# Mutating a minibinder against a bacterial DUF2325 domain-containing protein

A methionine on a strand marks the binding site of this bacterial DUF2325 domain-containing protein, offering both a greasy side chain and a backbone open to hydrogen bonds. Around it lie an arginine-rich helical surface and a helical patch bearing cysteines.

Target sequence: MQISLIGGLDRLQRHYREEAQKLGIELRVYNTAETNLAAKVSHCQAVLLLTGKISHRARREVMKVARAQRIPVSMSHQCGVCAVRDCLNCLQQQGATRS

Starting binder, 86 residues: SVEEILDRVEALIGSGAPAQMFINAGYWQVYMPEDDPLSRRTLERIRDIAQRLHEAAKRTPASPGQRRELDRLYRRVMRLLEKRMQ

Predicted starting complex, target first:
Amino acid sequence: MQISLIGGLDRLQRHYREEAQKLGIELRVYNTAETNLAAKVSHCQAVLLLTGKISHRARREVMKVARAQRIPVSMSHQCGVCAVRDCLNCLQQQGATRS
Amino acid sequence: SVEEILDRVEALIGSGAPAQMFINAGYWQVYMPEDDPLSRRTLERIRDIAQRLHEAAKRTPASPGQRRELDRLYRRVMRLLEKRMQ
Repeated sequence: MQISLIGGLDRLQRHYREEAQKLGIELRVYNTAETNLAAKVSHCQAVLLLTGKISHRARREVMKVARAQRIPVSMSHQCGVCAVRDCLNCLQQQGATRS
Repeated sequence: SVEEILDRVEALIGSGAPAQMFINAGYWQVYMPEDDPLSRRTLERIRDIAQRLHEAAKRTPASPGQRRELDRLYRRVMRLLEKRMQ
């Protein structure tokens, strides 16, 4: 399962990837300055938005494409590793029930 | 569509969903009105669902951080709707 994570703390990216790996999730990490997020996100099965570290433009772009393509989105203001783990578990459960 | 999103959010009420699902729903309700011209009827539906979702979320197990985020999202939705329906 391939998930796009947008935002978060740069110093925690390794920890985010480790949590995803434990769950068998292929995590693609983009920061809020990334261009063409809509195209990049549209090829993933789910999106994780860390709303405390994302620009309004990036959030709107991503939510618009996820809404249009019915891509599951999990959102959190908290950027800690535990919050990310909770969001990944939620998305994985959604993916398993939507087979 | 707005109505399709609202149908999904409303379905969480009584579903036994985890707290993170309620948080996701709150974010959709906060941001969905941002980009759409919404009729008064649709805004009233959002308000009804937000109030019912808030009550349902109280019965859902949640960490203190999740509880704070749920409360903050509810206040944001209600404040947004108050301004839009003046």

The binder's helix 2 supplies most of the starting interface, with Gln20, Asn24, Tyr27 and Trp28 all meeting that methionine, target Met75. Every structure and binding outcome here is a prediction, untested by experiment. Each step mutates the binder, starting from the best design so far, and is judged against that design.

## Step 1: p.Val9Leu and p.Tyr27Trp

Val9 in helix 1 has no lasting target contact, while Tyr27 hydrogen-bonds to target Thr51 and rests against Thr51 and Met75. By the model, the variant is more likely to bind, and both mutations are kept.

Trp27 gives up the hydrogen bond but keeps the packing and reaches target His77. Binder Tyr31 gains target Thr51 and Met75, and binder Asp35 forms a salt bridge with target Arg59. Leu9 stays off the interface, so the larger ring is the likelier cause, though it is not tested alone.

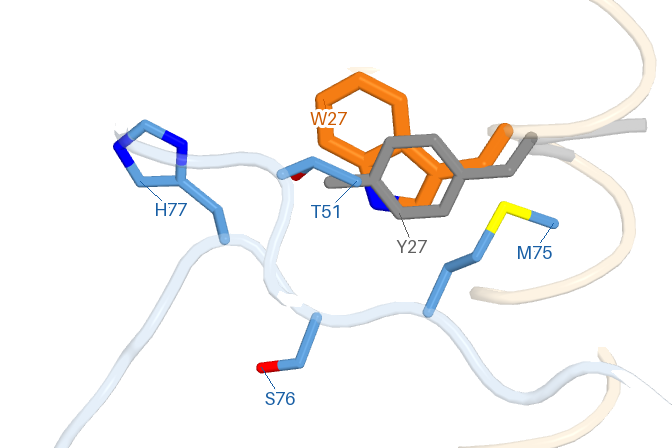
The p.Tyr27Trp mutation, old side chain gray and new orange, with target Thr51, Met75, Ser76 and His77 in blue. Throughout, dashed lines are the polar contacts of just the one model drawn; only those that persist from model to model count as bonds in the text.

## Step 2: p.Ile5Val and p.Glu69Asn

Ile5 in helix 1 leans on target Arg67. Glu69 in helix 4 lies against target His77 and hydrogen-bonds to its backbone. The model finds binding far less likely and cannot place the variant reliably, so it is dropped. Both replacements are shorter and may fall short of their partners.

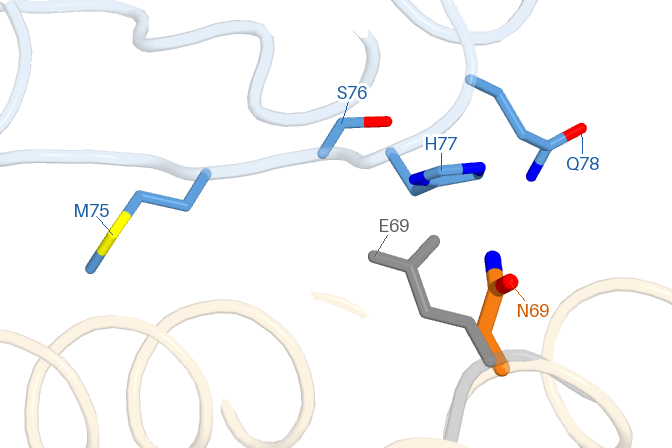
The p.Glu69Asn mutation, overlaid on the earlier pose, near target Ser76 and His77.

## Step 3: p.Ile23Lys and p.Asn24Asp

In helix 2, Ile23 grazes target Met75, and Asn24 hydrogen-bonds to target Ser74 and the Met75 backbone. Predicted binding becomes far less likely, with no dependable arrangement, and neither mutation stays. Aspartate lacks the amide's hydrogen-bond donor, which the strand may require, although the lysine could also contribute.

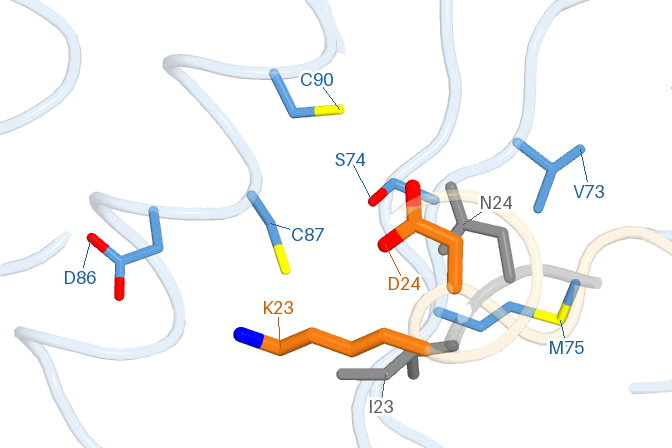
The p.Asn24Asp and p.Ile23Lys mutations on the earlier pose, with target Val73, Ser74 and Met75.

## Step 4: p.Asn24Asp and p.Tyr31Phe

Asn24 bonds to the target strand, and Tyr31, farther along helix 2, touches target Thr51, Arg59, Met63 and Met75. This pair is far less likely to bind, by the model, and is discarded. No trustworthy complex emerges, and the lost amide, the lost hydroxyl or both could be responsible.

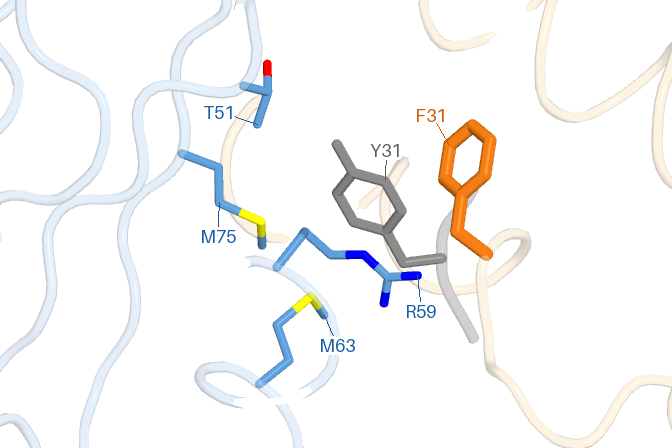
The p.Tyr31Phe mutation, superposed on the earlier pose, among target Thr51, Arg59, Met63 and Met75.

## Step 5: p.Trp27Tyr, p.Tyr31Phe and p.Asp71Glu

Trp27 and Tyr31 share target Thr51 and Met75, while Asp71 in helix 4 has no stable partner. The model rates the variant much less likely to bind, so the step 1 design stands.

Tyr27 regains its bond to target Thr51 but misses His77. Phe31 keeps target Arg59 and Met63, and its backbone bonds to Arg67, but it leaves Thr51 and Met75. Binder Asp35 also loses its bridge to target Arg59. Thinner aromatic cover over the target methionine plausibly explains the decline.

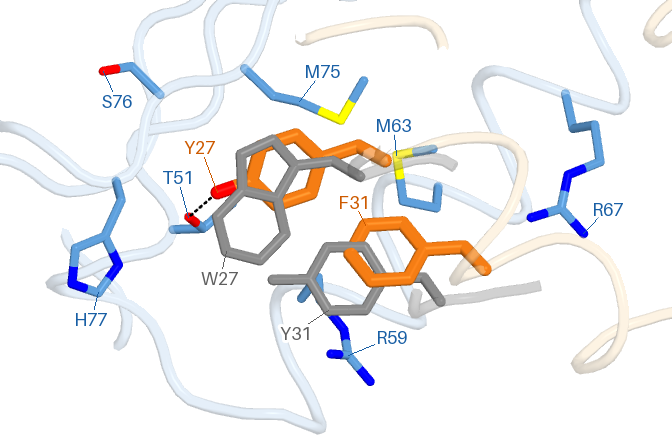
The p.Tyr31Phe and p.Trp27Tyr mutations with target Thr51, Arg59, Met63, Arg67, Met75 and His77.

## Step 6: p.Tyr31Phe and p.Gly65Ser

Tyr31 spans target Met63 and Met75, whereas Gly65 in helix 4 only brushes target Gln78. Binding is far less likely in the model, which settles on no clear placement, and both are dropped. Suspicion falls on the recurring phenylalanine, though no hydrogen bond from the tyrosine hydroxyl is seen that would explain it.

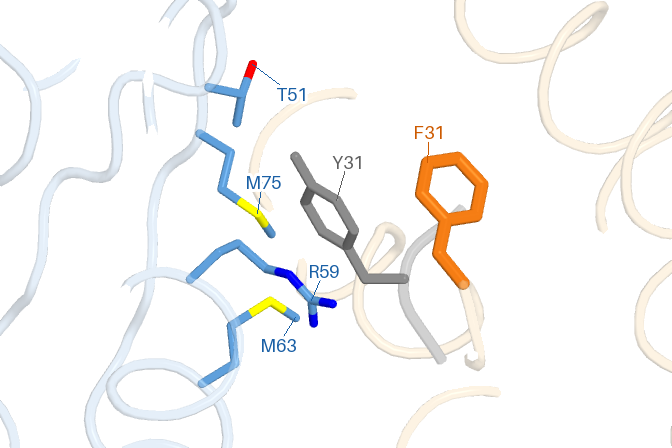
The p.Tyr31Phe mutation, set on the earlier pose, beside target Met63 and Met75.

## Step 7: p.Met21Arg and p.Gln51Glu

Met21 in helix 2 sits against target Cys90 and Gln94, and Gln51 in helix 3 is off the interface. The model judges this variant more likely to bind, making it the best design so far.

Arg21 keeps the same partners, and Glu51 gains none. Arginine's long stem can apparently stand in for methionine, but the contacts do not explain the gain.

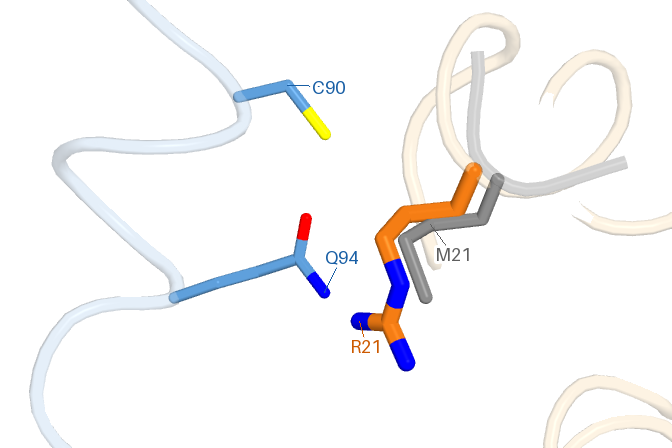
The p.Met21Arg mutation beside target Cys90 and Gln94.

## Step 8: p.Arg8Gln and p.Tyr31Phe

Arg8 in helix 1 lies near the similarly charged target Arg70, and Tyr31 still spans target Met63 and Met75. The variant comes out far less likely to bind, with no reliable modelled complex, and is set aside. Any relief of repulsion may be outweighed by losing the tyrosine.

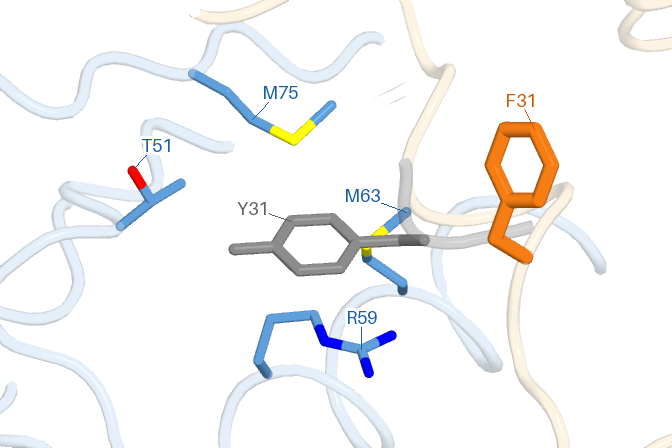
The p.Tyr31Phe mutation on the earlier pose, facing target Thr51, Arg59, Met63 and Met75.

## Step 9: p.Trp27Met and p.Asp36Gln

Trp27 covers target Thr51, Met75 and His77, while the loop residue Asp36 forms a salt bridge with target Arg67. The predicted likelihood of binding falls steeply, leaving the placement uncertain, and neither is kept. Losing a broad ring, a complementary charge or both may be the cause.

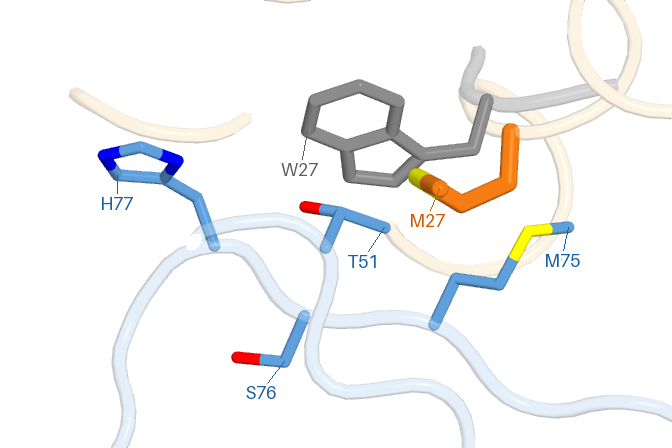
The p.Trp27Met mutation, overlaid on the earlier pose, near target Thr51, Met75 and His77.

## Step 10: p.Arg8Asp and p.Trp28Gln

Arg8 neighbours target Arg70, and Trp28 nestles among target Met63, Arg67, Val73 and Met75. By the model, binding is far less likely, with no convincing fit, so the pair is rejected. Aspartate should suit a nearby arginine, which points to glutamine being too small and polar for the tryptophan's site.

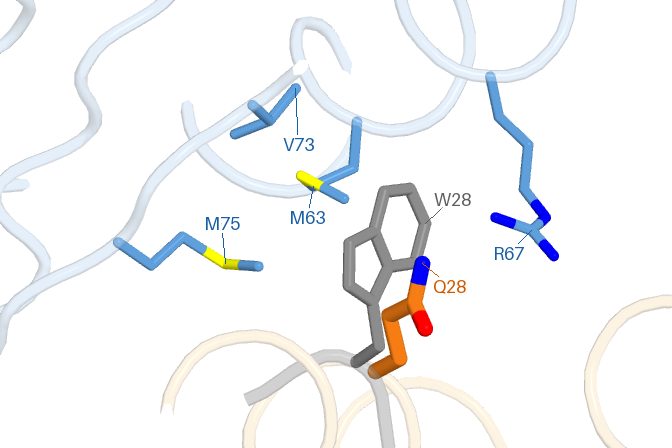
The p.Trp28Gln mutation among target Met63, Arg67, Val73 and Met75.

## Step 11: p.Ile5Gln and p.Gln66Met

Ile5 rests on target Arg67, and Gln66 in helix 4 skims target Gln78 and Asp86. The model makes this variant much less likely to bind and leaves its position unresolved, so it is dropped. Putting a polar group at a packing position and a greasy one beside polar partners could hurt at either site.

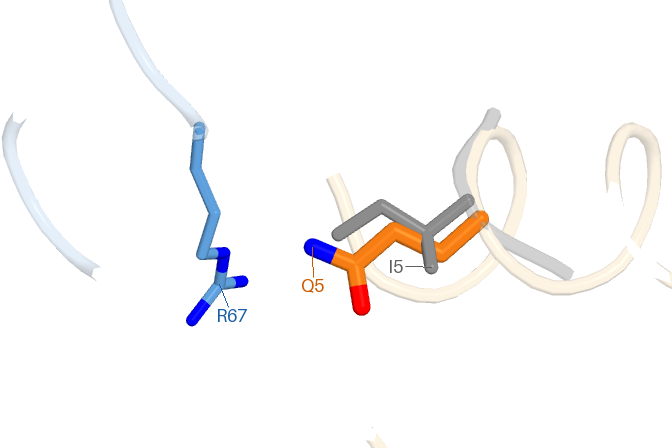
The p.Ile5Gln mutation on the earlier pose, next to target Arg67.

## Step 12: p.Arg21Val and p.Trp27Tyr

Arg21 meets target Cys90 and Gln94, and Trp27 meets target Thr51, Met75 and His77. The result is far less likely to bind, by the model, and the step 7 design stays.

Val21 hardly reaches its partners. Tyr27 hydrogen-bonds to target Thr51 and the His77 backbone, binder Tyr31 loses target Thr51, and binder Arg8 no longer sits close to target Arg70. Reduced packing seems to outweigh the added bonds and eased repulsion.

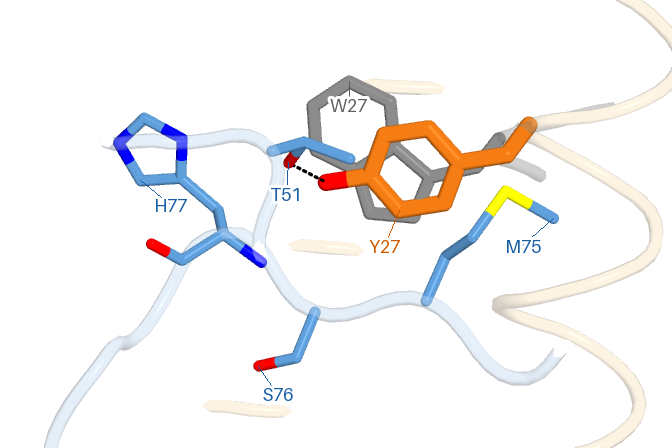
The p.Trp27Tyr mutation with target Thr51, Met75, Ser76 and His77.

## Step 13: p.Glu34Asp and p.Asp36Trp

Glu34, at the end of helix 2, pairs with target Arg59, and Asp36 pairs with target Arg67. Modelled binding is far less likely, no secure placement appears, and both are discarded. Shortening one acid and replacing the other with a bulky ring probably spoils the match to this basic surface.

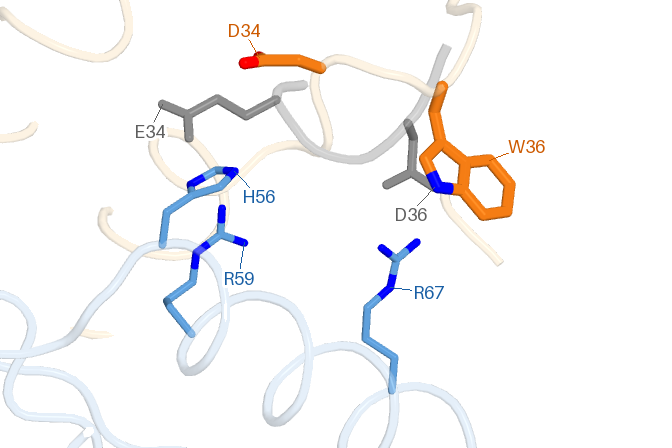
The p.Glu34Asp and p.Asp36Trp mutations on the earlier pose, with target His56, Arg59 and Arg67.

## Step 14: p.Arg21Pro, p.Gln66Lys and p.Glu69Lys

Arg21 touches target Cys90 and Gln94, Gln66 grazes target Gln78 and Asp86, and Glu69 holds target Ser76 and His77. The model considers the trio far less likely to bind and offers no firm complex, so none is retained. Proline may distort helix 2, and the lysines add positive charge against an already basic target.

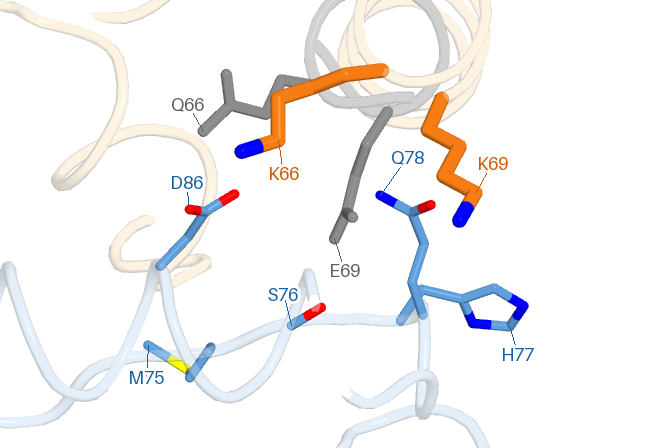
The p.Glu69Lys and p.Gln66Lys mutations on the earlier pose, near target Ser76, His77, Gln78 and Asp86.

## Step 15: p.Arg21Met, p.Asn24Asp and p.Tyr31Phe

Arg21 lies on target Cys90 and Gln94, and Tyr31 on the target's Met63 and Met75 patch. Asn24 bonds to target Ser74 and the backbones of Val73 and Met75. Binding is predicted to be far less likely, and the variant, lacking a credible fit, is dropped. Methionine is tolerated at position 21 in earlier designs, so the other mutations are the stronger suspects.

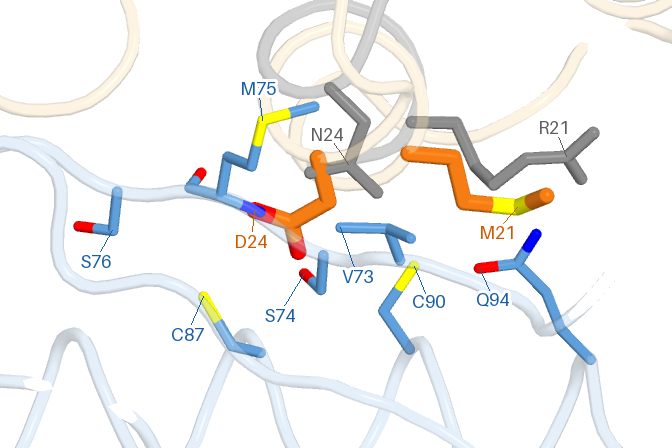
The p.Asn24Asp and p.Arg21Met mutations on the earlier pose, with target Val73, Ser74, Met75, Cys90 and Gln94.

## Step 16: p.Asn24Gln and p.Tyr31Trp

Asn24 grips the target strand, and Tyr31 contacts target Thr51, Arg59, Met63 and Met75. Enlarging both leaves the design far less likely to bind, by the model, with no well-defined placement, and neither is adopted. Since the amide and the aromatic character survive, exact size may matter at one or both positions.

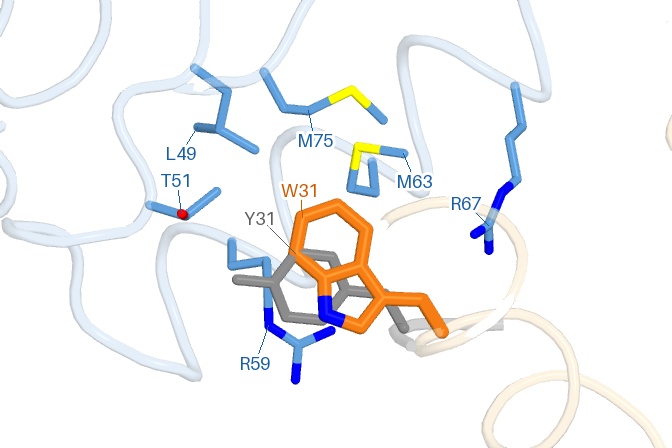
The p.Tyr31Trp mutation among target Leu49, Thr51, Arg59, Met63, Arg67 and Met75.

## Step 17: p.Gln29Met, p.Met32Leu and p.Pro33Ala

All three residues lie in helix 2 without persistent target contacts. The variant is more likely to bind, according to the model, and all three mutations carry forward.

The new side chains also stay off the target, but their neighbours shift. Trp27 trades target His77 for Arg59, and Tyr31 now lies against target Arg60, bonding to it through its own backbone. Binder Gln20 loses a bond to target Ser74, and Trp28 loses target Val73. Removing proline may regularize the helix, but its effect cannot be separated from the others.

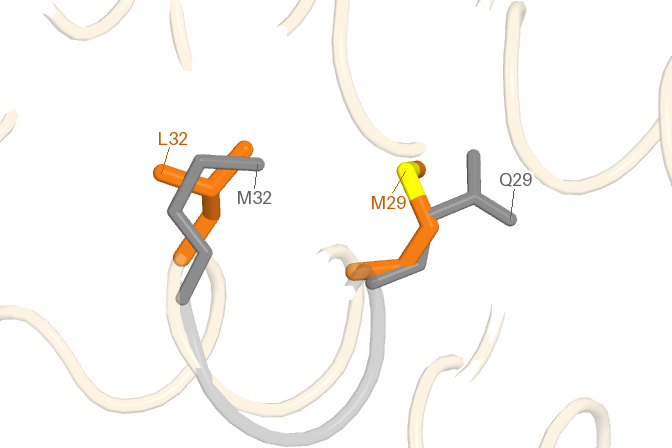
The p.Met32Leu and p.Gln29Met mutations, with no target residue near enough to draw.

## Step 18: p.Gln20His and p.Tyr31Phe

Gln20 bonds to the target Met75 backbone and touches Cys87 and Cys90, while Tyr31 now rests on target Arg60, Met63 and Lys64. The model finds the pair far less likely to bind, and it is not kept.

His20 retains only target Cys90. Phe31 adds target Arg67 but loses the backbone bond to Arg60. Binder Asn24 and Gln66 lose their bonds to target Ser74 and Asp86, respectively, and Glu69 leaves target Ser76. A rigid histidine may unsettle this polar network, though phenylalanine could share the blame.

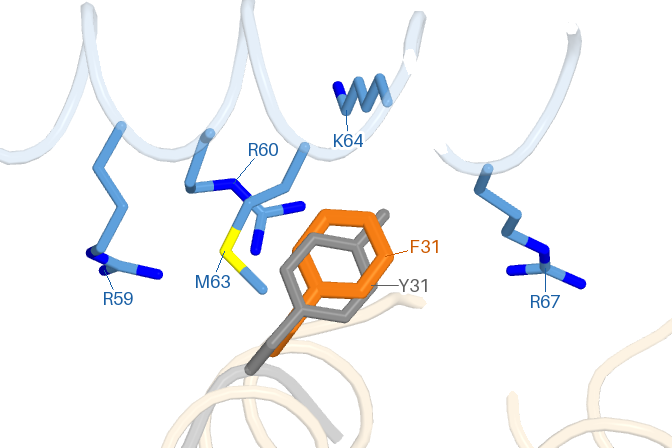
The p.Tyr31Phe mutation with target Arg60, Met63, Lys64 and Arg67.

## Step 19: p.Gln20His and p.Glu69Arg

Gln20 and Glu69 hydrogen-bond to the target backbone at Met75 and His77, respectively. With both replaced, binding is far less likely by the model, no reliable complex forms, and the variant is dropped. Disrupting these backbone bonds is a plausible cause, perhaps compounded by the charge reversal.

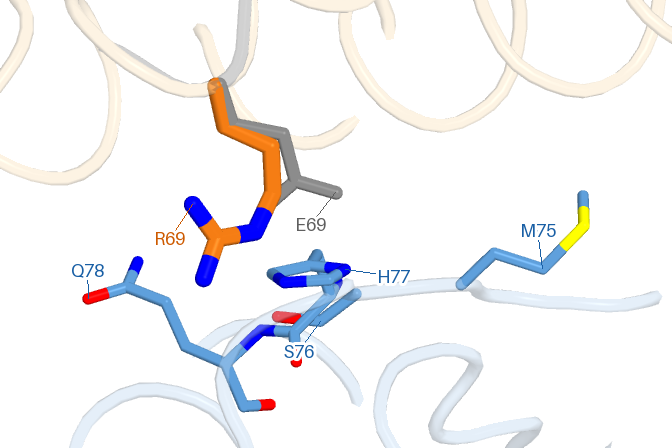
The p.Glu69Arg mutation, overlaid on the earlier pose, near target Ser76 and His77.

## The resulting design

The step 17 design is the best overall, with a confidently predicted interface, and the model rates it far more likely to bind than the start. It carries p.Val9Leu, p.Met21Arg, p.Tyr27Trp, p.Gln29Met, p.Met32Leu, p.Pro33Ala and p.Gln51Glu.

Final sequence: SVEEILDRLEALIGSGAPAQRFINAGWWMVYLAEDDPLSRRTLERIRDIAERLHEAAKRTPASPGQRRELDRLYRRVMRLLEKRMQ

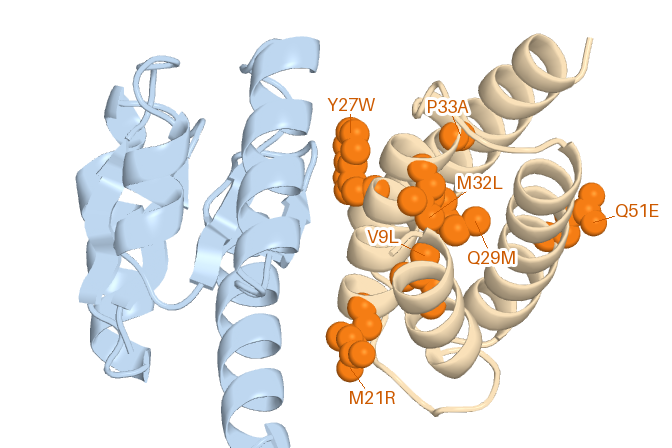
The final complex, target pale blue and binder pale orange, with side chains that differ from the start as orange spheres.

## What this target wants

The predictions favor a binder helix carrying neutral amides followed by large aromatics. Gln20 and Asn24 hydrogen-bond to the target strand around Ser74 and Met75. Trp27 and Trp28 cover target Met75 and its surroundings, and Tyr31 lies along the target helix at Arg60, Met63 and Lys64.

At the edges, they favor a long side chain at binder position 21 reaching target Cys90, a hydrophobic Ile5 against target Arg67, an acidic Glu34 facing target Arg59 and Arg60, and Glu69 at target Ser76 and His77. Helix-friendly residues at binder positions 29, 32 and 33 appear to help as a group without touching the target.

The predictions disfavor variants with aspartate or glutamine at binder position 24, histidine at 20, phenylalanine or tryptophan at 31, smaller residues at 27 or 28, valine or proline at 21, loss of the acid at 36, or a positive charge at 69. Because every mutation is tested alongside others, these preferences are inferences, best supported for the recurring p.Tyr31Phe and p.Asn24Asp.